The target is a DUF1476 domain-containing protein from Lichenibacterium.

Target sequence: MTTFDDRERAFENLFAHDQDLAFRAQARRNRDIGLWAAGQLGQSGEAADLYASQVLMASVEKGGTEAVIAKVREDLARHGVAVSDHQIRHRMDEMLASAIDHVKHD

Starting minibinder sequence: SESEEESEDEKEILILLLILAEAIKRIVDKIKKGDSGDNKKLFKRAKAAFRFFKRIAKGHKMDFKPELEKLAKKLKAMLKKAAKQ

A model of the two together, with the target as the first chain:
């Protein structure tokens, strides 16, 4: 028998490591949008990995998703690539779904 | 020193831990310099990052690595000093 309380308890059990899983998913998403942006900047290999690490750093240092969007948009604009905040946010939302799936199966 | 035989997942986690540590250091430096009117917000952010650092390291059984243990102690000391500001 599934009740409203049973559903809530199942949700809480799924997130027994909720702070860890949520943070790891957000970190992976931020790294992934950084890798995408690095490609737009013409970077590959270690250069792309470094840029992605800097994007993740910005999210932790400056706080939240808006810091990531601003950095990526500004860096791309400086390189002559025009991408709106909405386009970046949309990509990040898709990447978050993938990141959640990845960390759950880790 | 760290083993280079770590799995790809362990490398990803280690990189995340190092990024968290560097971010904490940068936040604490901002608090010490007083270049922001948001030291309370900055300190909360640094504390949250350190909490994630510890949880992630323990959850992936990396908290016993000497390099990370030393780093955690350094970060804790930095946060204690920042709390007095």
């Amino acid at each position: 028998m599934t009740t409203f309380d049973d559903r809530e308890r199942a949700f809480e059990n799924l997130f027994a490591h909720d702070q860890d899983l949520a943070f790891r998913a957000q970190a992976r998403r931020n790294r992934d949008i950084g890798l995408w942006a690095a490609g737009q900047l013409g970077q590959s290999g270690e250069a792309a990995d470094l840029y992605a690490s800097q994007v993740l750093m910005a999210s932790v240092e400056k706080g939240g998703t808006e810091a990531v969007i601003a950095k990526v948009r500004e860096d791309l604009a400086r390189h002559g690539v025009a991408v709106s905040d909405h386009q970046i946010r949309h990509r990040m939302d898709e990447m978050l779904a993938s990141a959640i799936d990845h960390v759950k199966h880790d | 020193s760290e083993s280079e035989e770590e799995s790809e997942d362990e490398k990803e986690i280690l990189i995340l831990l190092l990024i968290l540590a560097e971010a904490i250091k940068r936040i604490v430096d901002k608090i010490k310099k007083g270049d922001s009117g948001d030291n309370k917000k900055l300190f909360k952010r640094a504390k949250a990052a350190f909490r994630f650092f510890k949880r992630i390291a323990k959850g992936h059984k990396m908290d016993f690595k000497p390099e990370l243990e030393k780093l955690a102690k350094k970060l804790k000391a930095m946060l204690k000093k920042a709390a007095k500001q």

Every structure and every effect on binding described here comes from computational prediction, not from measurement.

The first variant is D9S+A23M, both in the binder's first helix. D9 lies near the like-charged D106 of the target, and A23 rests against the target's V60 and E61. Given these mutations, the variant is expected to fall far short of the starting design in binding. It cannot be placed reliably on the target. Removing a charge repulsion should be harmless, so I suspect methionine is too long for the space at 23, though the pair cannot settle that. The starting design remains the template, the best design so far and the one we mutate next.

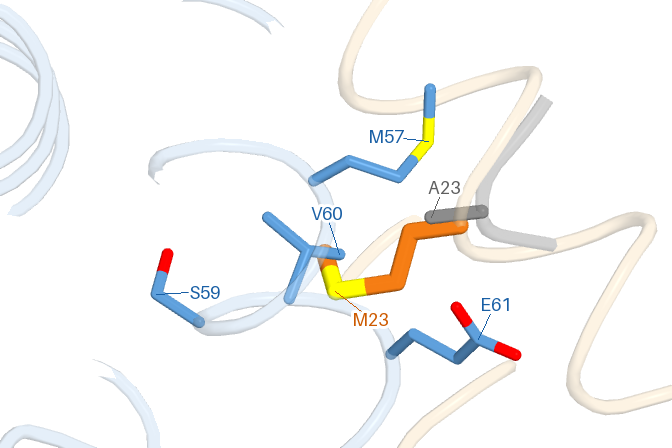
A23M overlaid on the earlier pose, with the old side chain in gray, the new one in orange, and target residues M57, S59, V60 and E61 in blue. Each close-up shows one of several predicted models, with close polar atoms joined by dashes; the text goes by what most predictions agree on, which may be fewer bonds.

L16A shortens a first-helix leucine that lies against the target's F23 and A27. After this mutation, the predicted affinity is much lower, and no dependable binding mode emerges. A methyl group probably leaves a gap where leucine covered the aromatic ring, giving up buried hydrophobic surface.

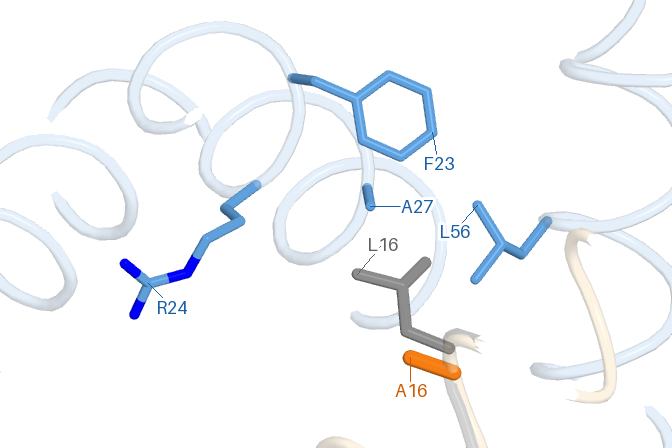
L16A overlaid on the earlier pose, with target residues F23, R24, A27 and L56.

In the binder's second helix, F52M replaces a phenylalanine touching the target's Q19 and F23. This variant is a keeper, predicted to bind better. Methionine retains the contact with F23, and no new partner explains the gain. Perhaps a flexible hydrophobic chain settles against that ring more easily than another rigid ring does. M52 goes into the template.

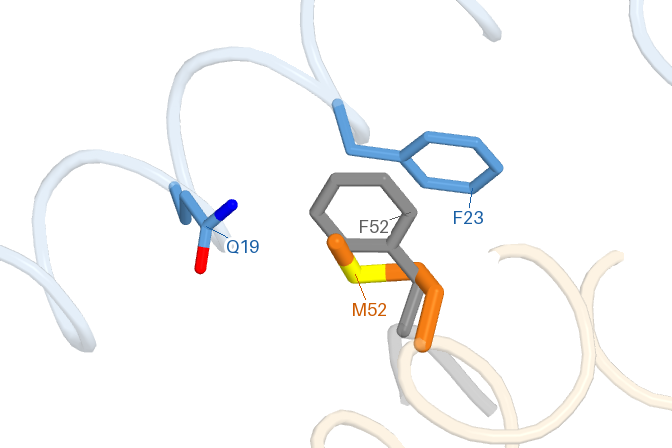
F52M with target residues Q19 and F23.

One turn along, I56L changes an isoleucine that also contacts the target's F23. For this variant, the computed strength of binding grows. Leucine reaches D20 and R24 of the target as well as F23, and the binder's R55 now leans on D20. Moving the branch one carbon away from the backbone seems to spread the same volume over more of the target helix. L56 is carried forward alongside M52.

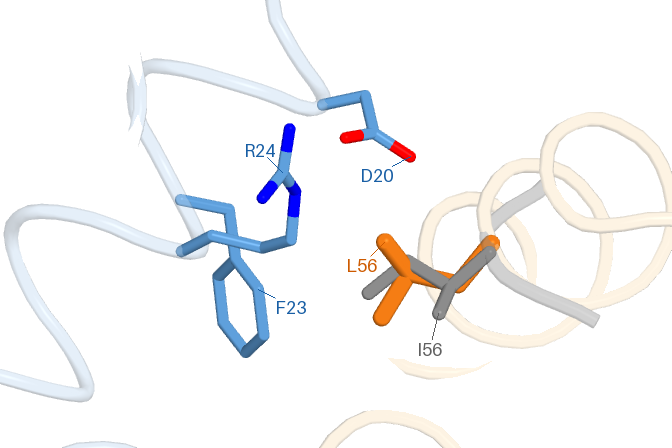
I56L with target residues D20, F23 and R24.

Back in the first helix, L20F puts a ring in place of a leucine that touches the target's F23. The modelled verdict is that it strongly destabilizes binding. The phenylalanine meets the target's V60 instead. Although the binder's R45 gains a contact with E61, its L16 loses F23, and its M52 and R55 lose their contacts with Q19. The ring appears too bulky for the middle of the interface and may lever its neighbors away.

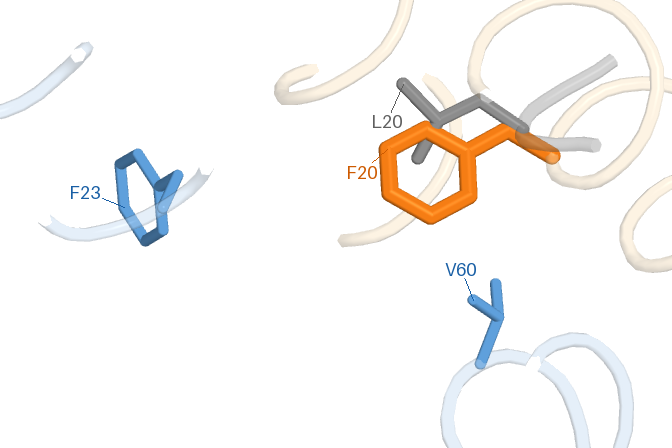
L20F with target residues F23 and V60.

L20I+L56E alters two binder leucines flanking the target's F23, with L56 also reaching D20 and R24. This binder should bind far less avidly than the template, and the prediction finds no convincing arrangement for the complex. Glutamate might pair with R24, but it also brings a negative charge up to D20 and an aromatic ring. That is a plausible cause, although the new branching at 20 could contribute.

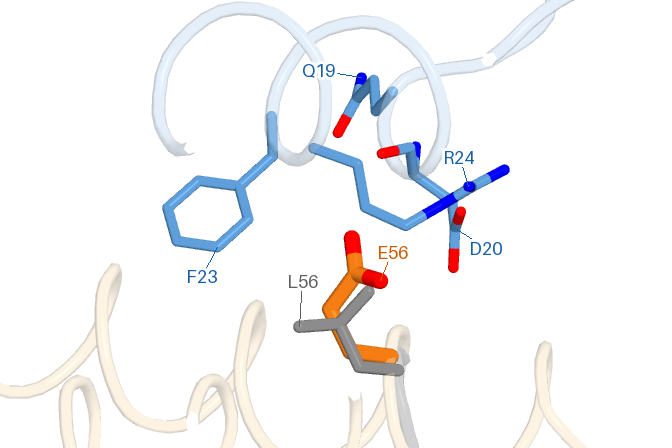
L56E overlaid on the earlier pose, with target residues Q19, D20, F23 and R24.

M52V shortens the methionine, which in the current template touches the target's Q19 and F23. The variant is expected to fall short of the template in binding. Valine keeps only F23. The binder's R55 gains a salt bridge to the target's D20, while its H60 loses a hydrogen bond to that aspartate. Taken with the phenylalanine result, this suggests that position 52 prefers both reach and flexibility.

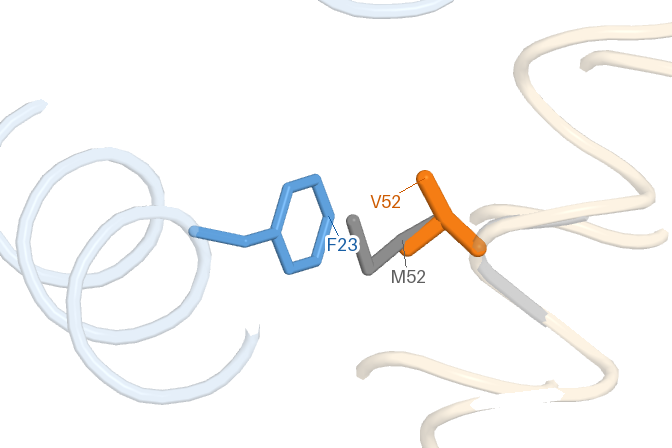
M52V with target residue F23, the old binder overlaid on the new pose.

I27R replaces a first-helix isoleucine lying against the target's E61. After this mutation, the computed affinity is much lower, and the binder's placement becomes uncertain. An arginine beside a glutamate looks attractive, but the binder's R26 and K30 already form salt bridges with E61. Another positive charge probably crowds them while sacrificing a nonpolar contact.

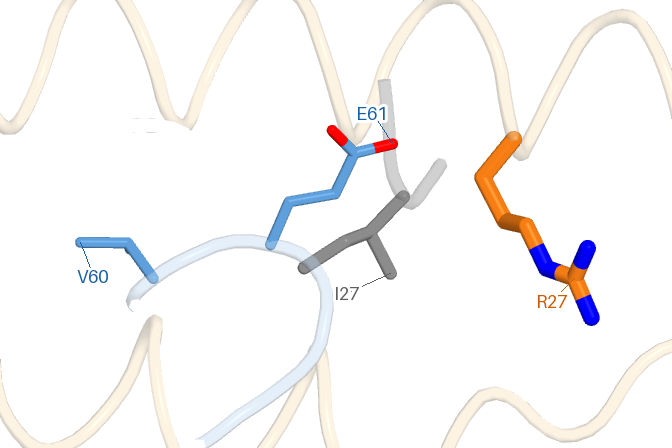
I27R overlaid on the earlier pose, with target residues V60 and E61.

L56W puts the largest side chain where leucine meets the target's D20, F23 and R24. This one we drop, as it is predicted to bind far worse. No trustworthy complex is obtained. Hydrophobicity alone is evidently not enough, and I infer that the indole cannot fit a space that suits leucine.

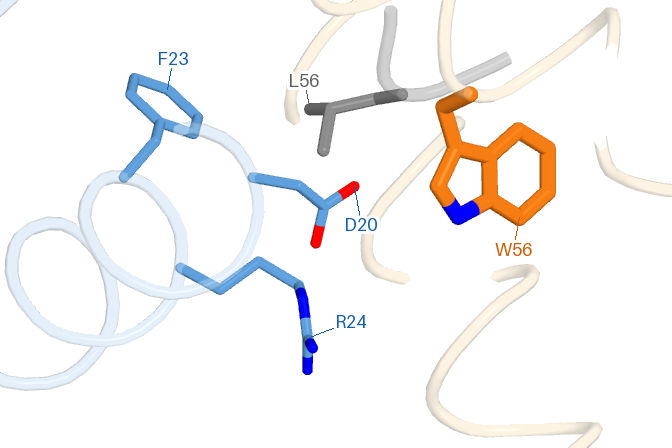
L56W overlaid on the earlier pose, with target residues D20, F23 and R24.

L20V trims the binder leucine beside the target's F23. For this variant, the predicted strength of binding shrinks. Valine still touches F23, but the binder's R55 and L56 both lose contact with the target's D20. A smaller residue here may let the helices settle differently. The penalty is milder than with phenylalanine, yet leucine looks the best size of the three.

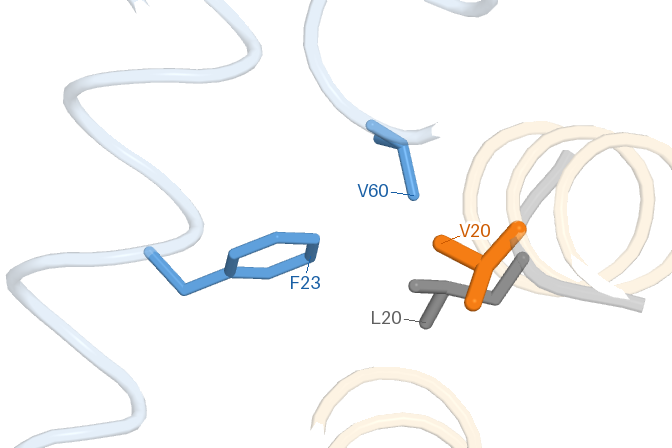
L20V with target residues F23 and V60.

R45T removes a second-helix arginine that hydrogen-bonds to the backbone of the target's E61 and lies along K62 and G63. The mutation is computed to be strongly destabilizing for binding, and it leaves the binder without a well-defined position. Arginine can reach across to a backbone carbonyl where the target helix ends. Threonine is presumably too short for that job.

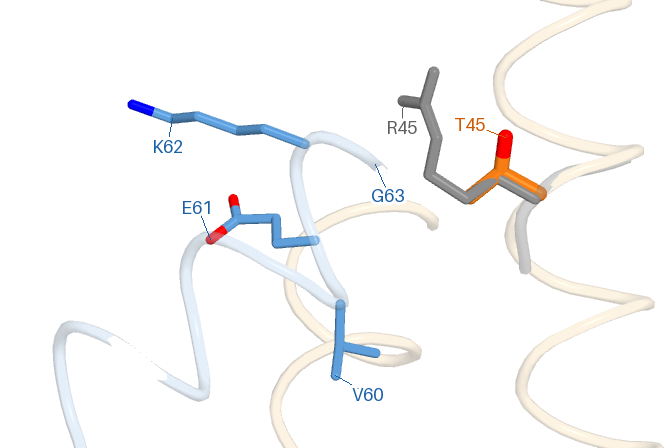
R45T overlaid on the earlier pose, with target residues V60, E61, K62 and G63.

L16T puts a small polar residue in place of the leucine touching the target's F23 and A27. This binder should bind less avidly than the template. Threonine keeps F23 but not A27. The binder's A23 also loses E61 and its R55 no longer leans on D20, while its D9 gains a hydrogen bond to the target's H102. Threonine costs less than alanine did, consistent with a position that rewards nonpolar bulk.

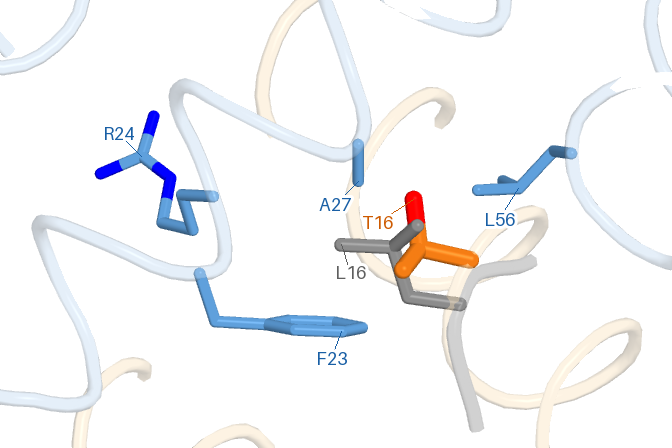
L16T with target residues F23, R24, A27 and L56.

R55A truncates a binder arginine that hydrogen-bonds to the target's Q19 and lies across Q19 and D20. The variant is expected to trail the template in binding. Alanine only grazes D20. The loss could reflect the missing hydrogen bond, the surface that arginine's long stem covered, or both.

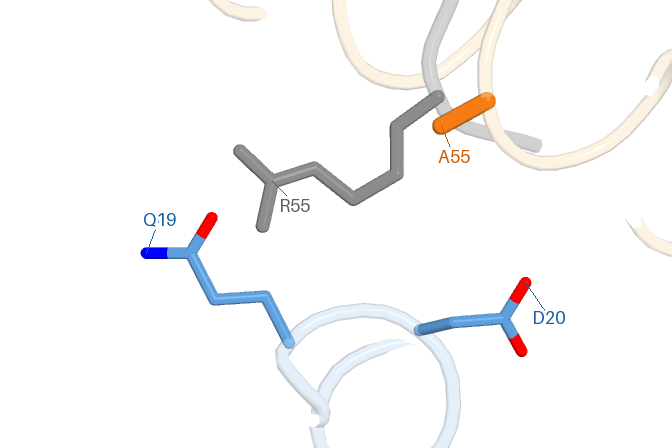
R55A with target residues Q19 and D20.

I15Y+R55I changes that same arginine, with its contacts to Q19 and D20, together with a first-helix isoleucine that has no consistent partner on the target. After these mutations, the predicted affinity is higher. Y15 contacts the target's R31, S53 and L56 and hydrogen-bonds to S53, while I55 covers A16, Q19 and D20. The binder's L16 trades A27 for R24, which its I13 releases. Tyrosine seems to extend the interface, and isoleucine may replace arginine's hydrogen bond with nonpolar contact, but neither can be credited alone. Both join M52 and L56 in the template.

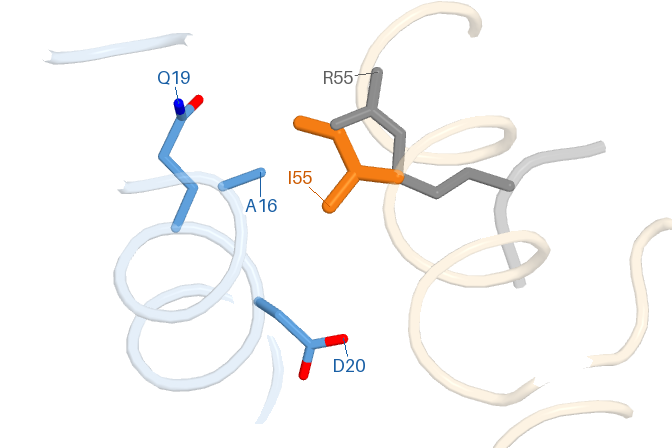
R55I with target residues A16, Q19 and D20.

A23L enlarges the binder alanine facing the target's V60 and E61. We drop this variant, which is predicted to bind far worse. Leucine touches the same residues, but the binder's I27 loses E61, K30 loses its salt bridge to E61, and Y15 loses R31. Regained contacts, from the binder's I13 to R24 and L16 to A27, do not compensate. The larger side chain probably wedges the helices apart, which would fit the earlier variant carrying methionine here.

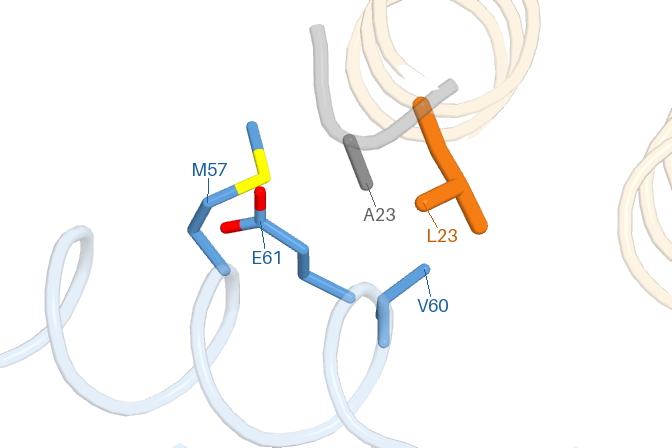
A23L with target residues M57, V60 and E61.

D9E lengthens the binder aspartate near the target's D106 and keeps its charge. The computed strength of binding persists, about unchanged. Glutamate makes no stable contact with the target, so the proximity of like charges at this edge apparently matters little. The template keeps D9.

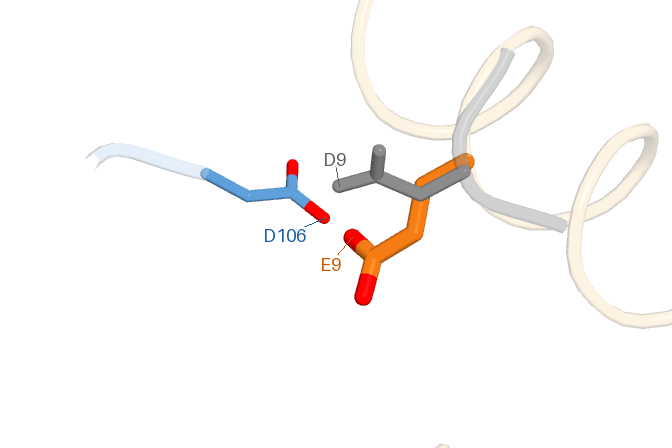
D9E with target residue D106.

I55Q+H60N changes two second-helix residues. I55 covers the target's A16, Q19 and D20, and H60 contacts D20 and R24 while hydrogen-bonding to D20. The modelled verdict is that the pair destabilizes binding. Q55 merely brushes Q19 and D20, and N60 keeps the hydrogen bond without the histidine's other contacts. A new salt bridge from the binder's E12 to R24 does not rescue it. This polar patch seems to want surface coverage as well as hydrogen bonds, though I cannot divide the loss between the mutations.

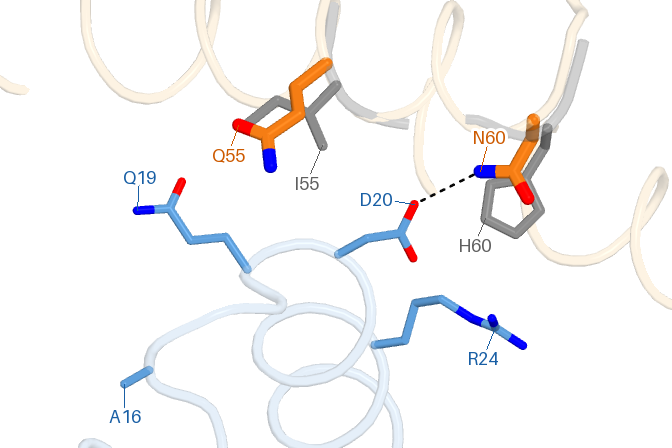
I55Q+H60N with target residues A16, Q19, D20 and R24.

L20D+I27A replaces the binder leucine that now touches the target's F23 and V60, and the isoleucine beside E61. This binder should bind far less avidly than the template, and no credible docked structure results. Burying a carboxylate between hydrophobic residues is likely to be costly, and alanine offers E61 little surface. Either could be responsible.

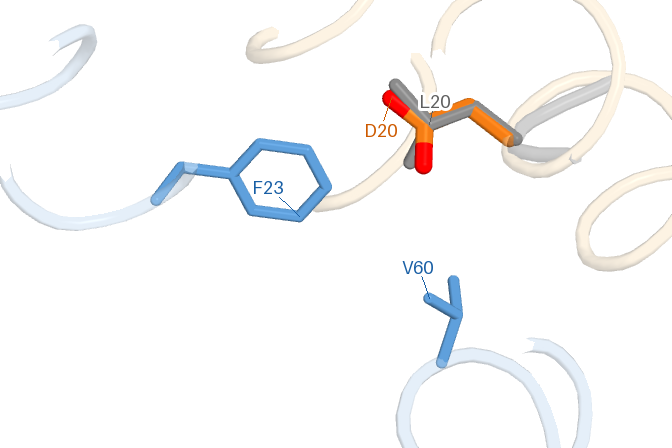
L20D overlaid on the earlier pose, with target residues F23 and V60.

A23I puts a branched residue in place of the alanine against the target's V60 and E61. The variant is expected to fall short of the template, though by less than A23L. Isoleucine adds a contact with the target's M57, but the binder's Y15 loses R31, R26 no longer lies against E61, and R45 loses G63. Again, extra bulk here seems to cost contacts elsewhere.

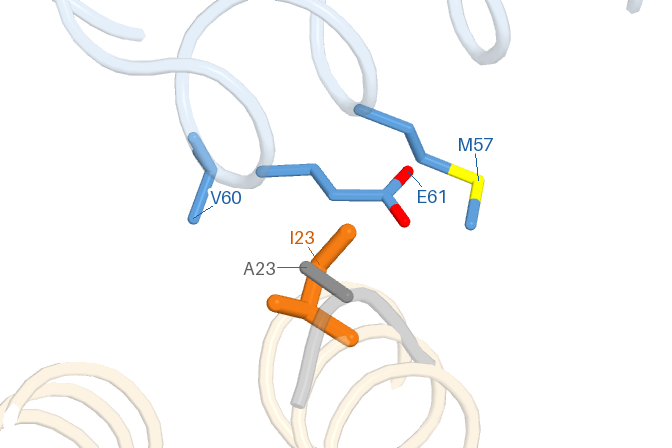
A23I with target residues M57, V60 and E61.

The best design overall is I15Y+F52M+R55I+I56L. It is predicted to bind far better than the starting design, and its interface is modelled with confidence.

Final sequence: SESEEESEDEKEILYLLLILAEAIKRIVDKIKKGDSGDNKKLFKRAKAAFRMFKILAKGHKMDFKPELEKLAKKLKAMLKKAAKQ

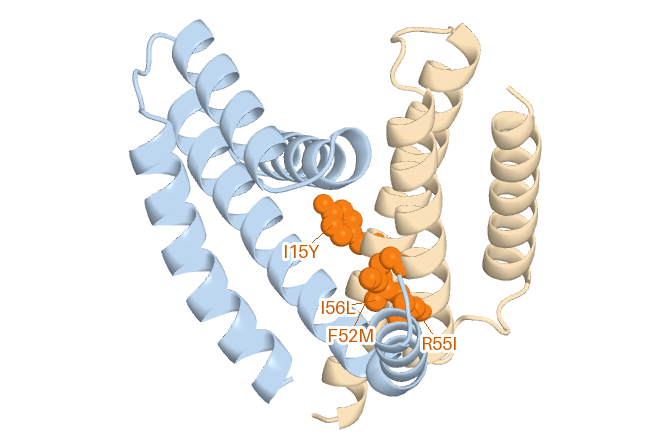
The final complex, with the target in pale blue, the binder in pale orange, and side chains that differ from the start as orange spheres.

What the predictions favor against this target is a close-fitting aliphatic surface around its F23, supplied by leucines at binder positions 16, 20 and 56 and a flexible methionine at 52. Smaller residues at 16, 20 or 52 weaken predicted binding. Aromatic rings at 20 or 56 are heavily penalized, as are the double mutants placing an acid at either site.

Around the target's V60 and E61, the predictions favor a small alanine at binder position 23, isoleucine rather than another positive charge at 27, and a long arginine at 45 to reach the backbone. The binder's R26 and K30 supply salt bridges to E61, and its I19 and E22 contact M57, although none of these was varied.

At the edges, the favored combination is tyrosine at binder position 15, reaching the target's R31, S53 and L56, with isoleucine at 55 and histidine at 60 covering the patch around D20. Position 9 accepts either acidic residue. Above all, avoid adding bulk where the helices already meet closely, since a new local contact can come at the expense of others across the interface.